# Interface mutations in a minibinder against RsmD

The target is the bacterial 16S rRNA (guanine(966)-N(2))-methyltransferase RsmD.

Target sequence: MKIVAGHFRGRKLFVPKNNDIRPTSDKIRGAVFNMLQSRGVLDGAHVLDAFCGTGALGLEALSRGASSCVFMDKARDSLSLAQDNADMLGVEAAFLLRDATKLNIRTENIPAYNLVFLDPPYAKGLVFTTLQGLLDGDWIAPEGWIVCEAERAFTYSGIAGCEMDNEKTYGDTKITLIRLTNHA

Starting binder sequence: DDDDDDDLIYASIRFKDKGTGRKYEIKIKSDEDEDELFAFLMELRELLKENGFTPKSIMLEPEKKK

Structure prediction before any mutation:
Amino acid sequence: MKIVAGHFRGRKLFVPKNNDIRPTSDKIRGAVFNMLQSRGVLDGAHVLDAFCGTGALGLEALSRGASSCVFMDKARDSLSLAQDNADMLGVEAAFLLRDATKLNIRTENIPAYNLVFLDPPYAKGLVFTTLQGLLDGDWIAPEGWIVCEAERAFTYSGIAGCEMDNEKTYGDTKITLIRLTNHA
Amino acid sequence: DDDDDDDLIYASIRFKDKGTGRKYEIKIKSDEDEDELFAFLMELRELLKENGFTPKSIMLEPEKKK
Repeated sequence: MKIVAGHFRGRKLFVPKNNDIRPTSDKIRGAVFNMLQSRGVLDGAHVLDAFCGTGALGLEALSRGASSCVFMDKARDSLSLAQDNADMLGVEAAFLLRDATKLNIRTENIPAYNLVFLDPPYAKGLVFTTLQGLLDGDWIAPEGWIVCEAERAFTYSGIAGCEMDNEKTYGDTKITLIRLTNHA
Repeated sequence: DDDDDDDLIYASIRFKDKGTGRKYEIKIKSDEDEDELFAFLMELRELLKENGFTPKSIMLEPEKKK
């Protein structure tokens, strides 16, 4: 598992020892970030990596010009691994031991995120549950982007105020790009 | 008394002195709301930047005990 492009291109990330790390993850991440880069999303972005695991998605965003990243995971080992990877790369970030499906309403002294990665464990409803909670809690900035990584059978059914920009399947993984619209 | 520790949130901020390269870590235990503590640490991070330090990380985690 490695950073695909940007400031840290080619840097290898620490991974769990007994895991199901998939060699195609680098290829999928590369494709996702090419789509984001072509849309001008990455430069200056305030990123949430809501189920961060190794931190690969958030770290790739930082490598490609994001301004900040908050890493969340409810598993301590995952969050510690993301911190170790950030330390190895010399990047500054925040690491919150939290369940992203259970966030409160955002307080005004915490900035909203304009780029959110949702890569939960493949389980029914976690993508939709988390996305709805982020919208209800005002965690996504106006015109923000959401990247959902889910099982191939996942179908984005629509949420008021959001529109699907693109959807692409890579083997057993489906990537869905969603944009928050500025409708009142 | 010891039940108060069950609701504490642990947080830390790591940073480095730009001039000397020395590394520091401030650790905080608090019963404050998690989001308010995170906001406080982000504000501290900005103060550190303004005063010759390079922030490295903010970490926020609850601790639960029986």

All structures and binding outcomes described here are computed predictions, with no measurements behind them.

## The helix face and the pairing strand

Candidate 1, p.Phe38Tyr + p.Met42Phe + p.Leu60Trp + p.Glu61Gln, is predicted to bind far more loosely than the working design, here the starting sequence. Originally, Phe38 in binder helix 1 rests against target Val70, Ala94 and Leu96, and binder Met42 against target Ile110. In binder strand 3, Leu60 forms backbone hydrogen bonds with target Phe95 and Leu97, and Glu61 pairs with target Arg76. The mutant yields no reliable complex, possibly because three enlarged side chains crowd the interface.

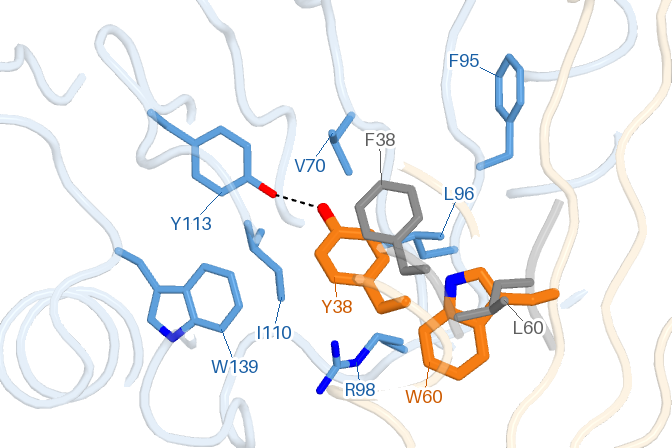
Binder p.Phe38Tyr + p.Leu60Trp near target Val70, Phe95 and Leu96, with old side chains gray, new ones orange and target residues blue. Only one of the repeated predictions is pictured each time, with dashes for its possible hydrogen bonds; the description keeps to bonds found in a majority of the models.

Candidate 2, p.Asp35Asn + p.Lys56Asn, appears in the model to impair binding severely. Binder Asp35 on the helix forms a salt bridge with target Arg98; Asn35 instead hydrogen-bonds to that arginine and to the backbone of target Ile105. Binder position 56 keeps its backbone bond to target Ala93. Like charges also approach, binder Glu46 to target Glu92 and binder Lys64 to target Arg76. Losing the salt bridge may contribute, but neither mutation is tested alone.

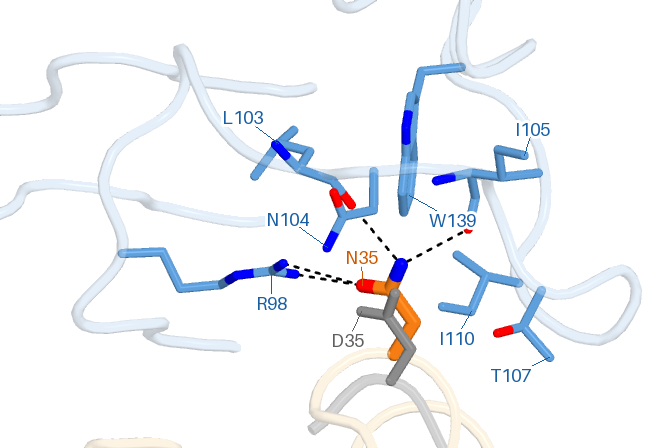
Binder p.Asp35Asn with target Arg98, Ile105, Ile110 and Trp139.

The binder with p.Ala39Met + p.Leu60Phe, candidate 3, is predicted to underperform the working design by a wide margin. The small binder Ala39 lies against target Asn109, while Leu60 belongs to the binder's pairing strand. Both replacements add bulk that may not fit, although the mutant's placement is too uncertain to show a clash.

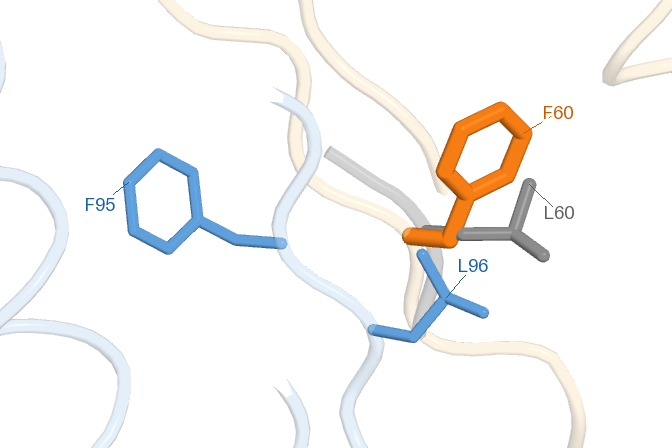
Binder p.Leu60Phe beside target Phe95 and Leu96.

For candidate 4, the predicted consequence of p.Arg14Gln + p.Leu60Tyr is greatly weakened binding. Arg14 on binder strand 1 forms a salt bridge with target Asp87, which neutral glutamine cannot reproduce, and tyrosine puts a large ring on the pairing strand. No dependable complex emerges to distinguish these possible costs.

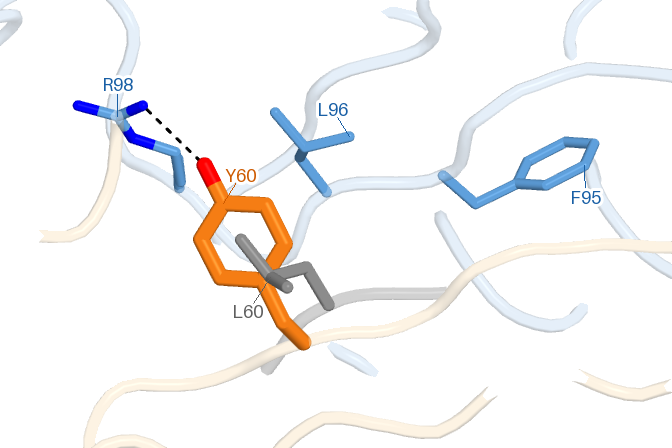
Binder p.Leu60Tyr beside target Phe95, Leu96 and Arg98.

Candidate 5, p.Met42Arg + p.Lys56Leu + p.Leu60Tyr + p.Pro62Arg, is expected to be a much looser binder than the working design. Binder Met42 and Pro62 originally touch target Ile110 and Leu97, respectively. Charged arginines plausibly suit these nonpolar partners poorly, and the binder again carries the bulky Tyr60, but the new contacts cannot be resolved.

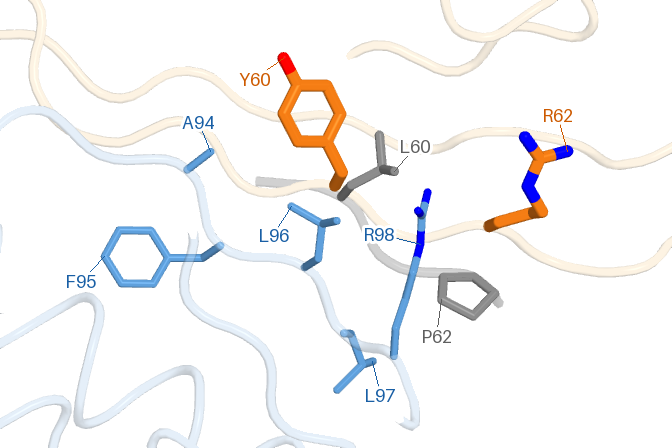
Binder p.Leu60Tyr + p.Pro62Arg along target residues Ala94 to Arg98.

## The helix and the Arg98 region

Candidate 6, p.Asp35Ala + p.Glu36Ile + p.Phe38Leu + p.Met42Trp, appears to impair modelled binding greatly. The binder helix gives up its salt bridge from Asp35 to target Arg98 and its hydrogen bond from Glu36 to target Asn109. Binder Leu38 reaches target Leu96 but not Val70 or Ala94, and binder Trp42 meets target His46 and Ser68 instead of Ile110. Binder Lys64 also nears target Arg76. Lost polar contacts and altered packing probably share the cost.

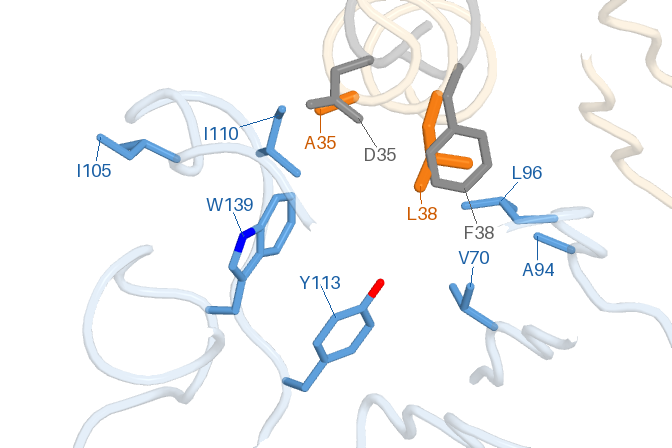
Binder p.Asp35Ala + p.Phe38Leu with target Val70, Ala94, Leu96 and Ile110.

The binder with p.Arg14Leu + p.Glu34Asp, candidate 7, is predicted to fall far short of the working design. Leucine removes the charge that pairs with target Asp87. Aspartate keeps the charge that binder Glu34 offers to target Arg98, but with a shorter reach. Without a trustworthy bound structure, the contribution of each remains unclear.

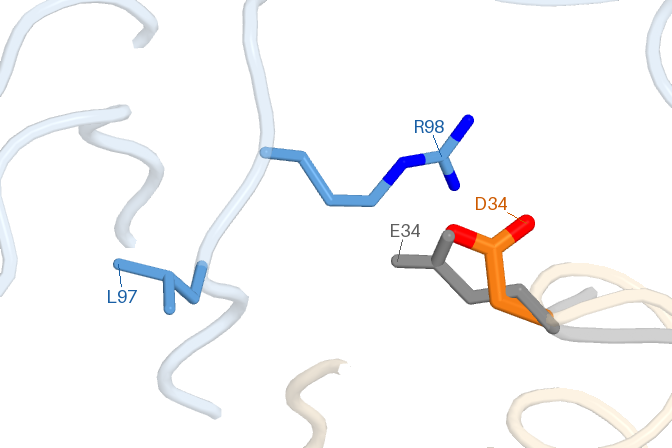
Binder p.Glu34Asp near target Leu97 and Arg98.

For candidate 8, the computed consequence of p.Asp35Val + p.Phe38Leu + p.Arg45Lys + p.Pro62Val is weakened binding, though less markedly than in the preceding candidates. Binder Val35 trades the salt bridge to target Arg98 for packing against target Asn104, Arg106, Thr107 and Trp139. Binder Leu38 contacts target Leu96 and Ile110, again missing Val70 and Ala94. Binder Lys45 preserves the salt bridge to target Glu92, and binder Val62 touches target Arg98 rather than Leu97. New contacts from binder Asp33 to target Asn104 and binder Ala39 to target Ile110 may partly offset the losses.

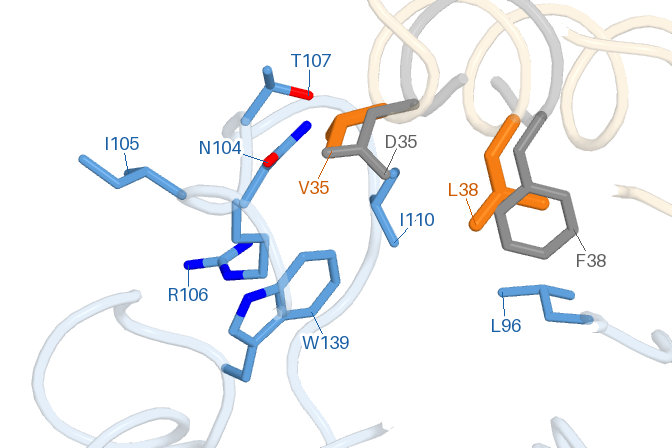
Binder p.Asp35Val + p.Phe38Leu with target Leu96, Asn104, Thr107, Ile110 and Trp139.

Candidate 9, p.Glu36Phe + p.Pro62Leu, is predicted to bind much more loosely than the working design. Phenylalanine cannot supply the hydrogen bond from binder Glu36 to target Asn109, and leucine lacks the rigid ring that binder Pro62 sets against target Leu97. Either could matter, as the model finds no convincing placement.

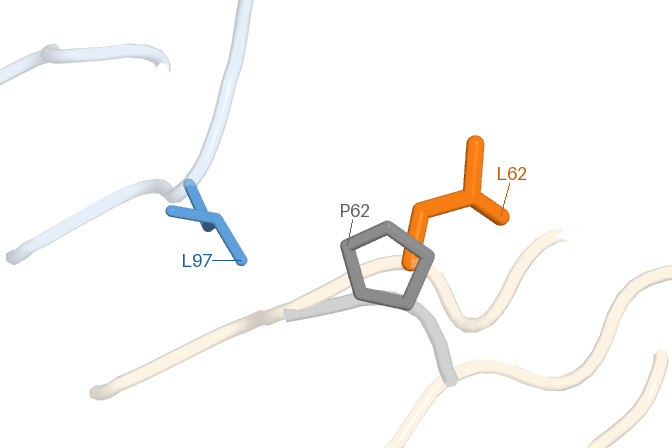
Binder p.Pro62Leu beside target Leu97.

Candidate 10, p.Arg14Tyr + p.Asp35Ile, appears by prediction to impair binding sharply. The mutations remove the binder charges facing target Asp87 and Arg98, respectively. The bound geometry is uncertain, but losing salt bridges in separate parts of the interface is a plausible cause.

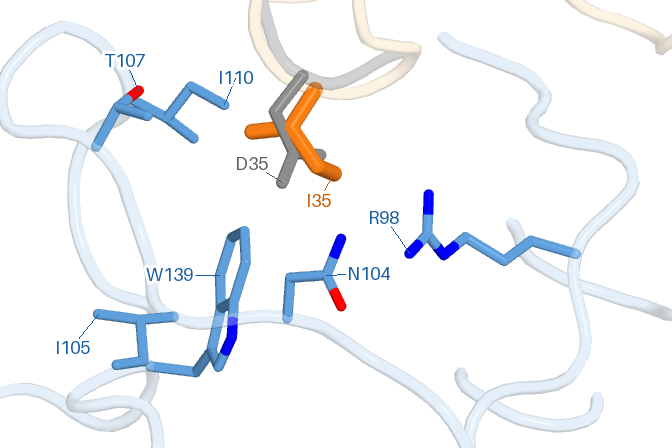
Binder p.Asp35Ile with target Arg98, Ile110 and Trp139.

## The target strand and its neighbours

The binder with p.Arg14Pro + p.Pro55Tyr + p.Lys56Gln + p.Leu60Met, candidate 11, is expected to underperform the working design substantially. Originally, binder Pro55 only grazes target Glu92, while binder Lys56 and Leu60 bond to the target strand through their backbones. Proline at binder position 14 removes both a charge and a backbone hydrogen-bond donor, and might disturb strand 1. No reliable complex is available to check this.

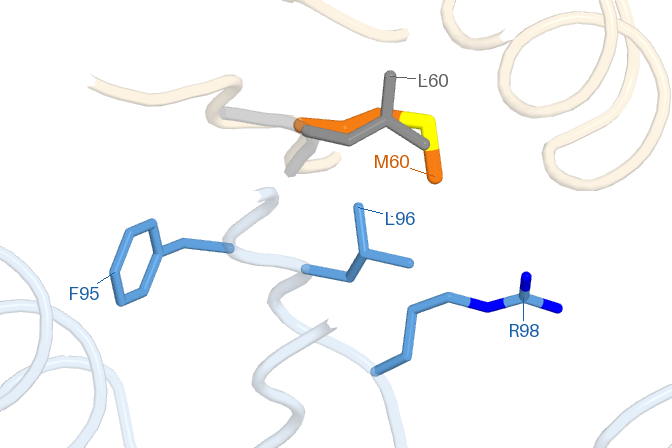
Binder p.Leu60Met beside target Phe95, Leu96 and Arg98.

For candidate 12, the predicted consequence of p.Phe38Gln + p.Arg45Leu is much weaker binding. A polar amide replaces the ring covering target Val70, Ala94 and Leu96, and a nonpolar side chain replaces the partner of target Glu92. Both seem chemically mismatched, although the mutant cannot be positioned with confidence.

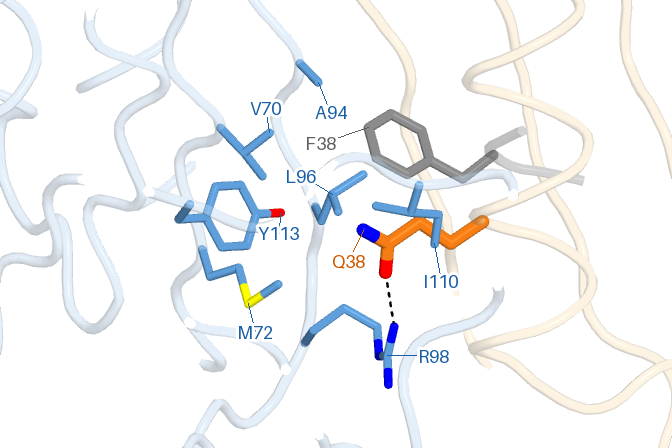
Binder p.Phe38Gln with target Val70, Ala94 and Leu96.

Candidate 13, p.Ser57Tyr + p.Leu60Ile, is computed to bind far more loosely than the working design. Binder Tyr57 still lies against target Phe95 but lacks the serine's hydrogen bond to target Gln83. Binder Ile60 retains the backbone pairing and adds contact with target Leu96. The salt bridge from binder Arg14 to target Asp87 disappears, suggesting that strand pairing alone does not compensate for lost polar contacts.

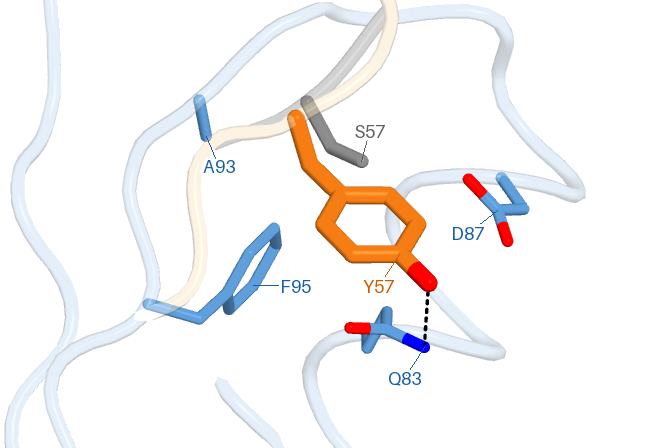
Binder p.Ser57Tyr with target Gln83, Asp87, Ala93 and Phe95.

## The charged rim and the binder's N terminus

Candidate 14, p.Asp2Pro + p.Glu61Ile, appears to improve predicted binding and becomes the working design. Binder position 2, in the N-terminal loop, has no lasting target contact before or after. Binder Ile61 forfeits the salt bridge to target Arg76 and keeps the contact with target Leu97. Isoleucine favors strands and suits a leucine neighbour, which may explain the gain, but an indirect effect of binder Pro2 cannot be excluded.

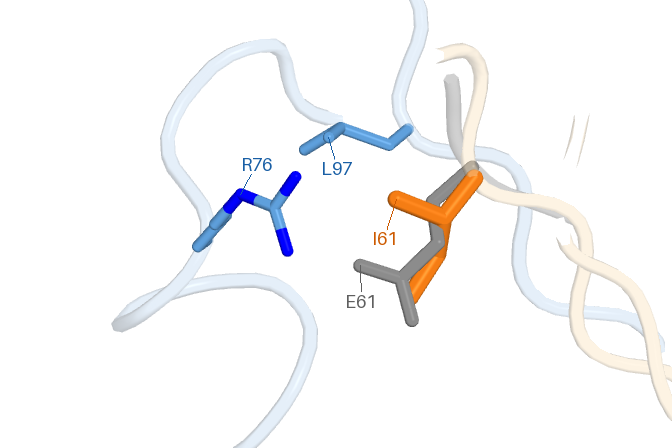
Binder p.Glu61Ile with target Arg76 and Leu97.

The binder with p.Asp1Asn + p.Asp3Asn + p.Glu34Met + p.Lys49Arg added, candidate 15, is predicted to outbind the working design and replaces it. Binder positions 1 and 3 remain without stable target contacts. On the binder helix, Met34 lies against target Arg98 without the former salt bridge, while Arg49 gains a salt bridge to target Glu92 that lysine did not make. Binder Asp35 also gains packing against target Trp139, and binder Ile61 against target Arg76. The new ion pair, extra packing and reduced negative charge could each contribute.

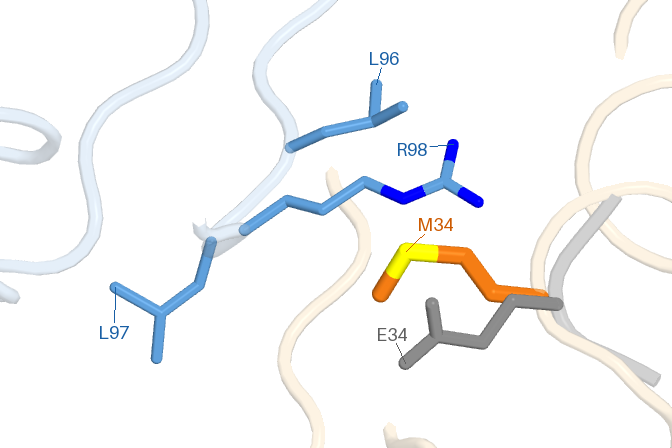
Binder p.Glu34Met with target Leu96, Leu97 and Arg98.

## The whole interface

Candidate 15 is the best design overall, with a confidently modelled interface and better predicted binding than the start. It carries p.Asp1Asn + p.Asp2Pro + p.Asp3Asn + p.Glu34Met + p.Lys49Arg + p.Glu61Ile.

Final binder sequence: NPNDDDDLIYASIRFKDKGTGRKYEIKIKSDEDMDELFAFLMELRELLRENGFTPKSIMLIPEKKK

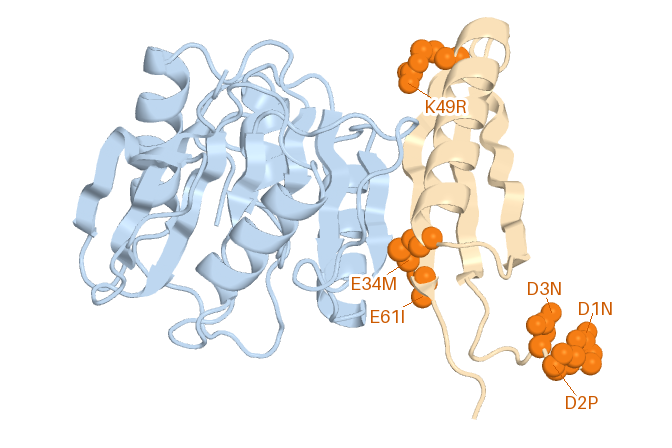
The final complex, with the target pale blue, the binder pale orange and side chains that differ from the start as orange spheres.

The predictions favor a binder strand whose backbone, at positions 56, 58 and 60, pairs with target Ala93, Phe95 and Leu97. Along this binder strand they favor a small Ser57 and nonpolar Ile58, Met59, Leu60, Ile61 and Pro62. On the binder helix they favor aromatic Phe38 over target Val70, Ala94 and Leu96, small Ala39 beside target Asn109, and flexible Met42 against target Ile110.

Around this core, the preferred design pairs binder Arg14 with target Asp87, binder Asp35 with target Arg98, and binder Arg45 and Arg49 with target Glu92, which tolerates binder Glu46 nearby. Binder positions 34 and 61 accept nonpolar side chains, perhaps because target Arg98 and Arg76 have other partners in binder Asp35 and Glu63.

The predictions disfavor candidates that remove the charge at binder position 14 or 35, replace Phe38, Met42 or Pro62, or exchange Leu60, including for any of the aromatic residues tried. Because every candidate combines mutations, these cautions rest on recurring patterns rather than isolated effects.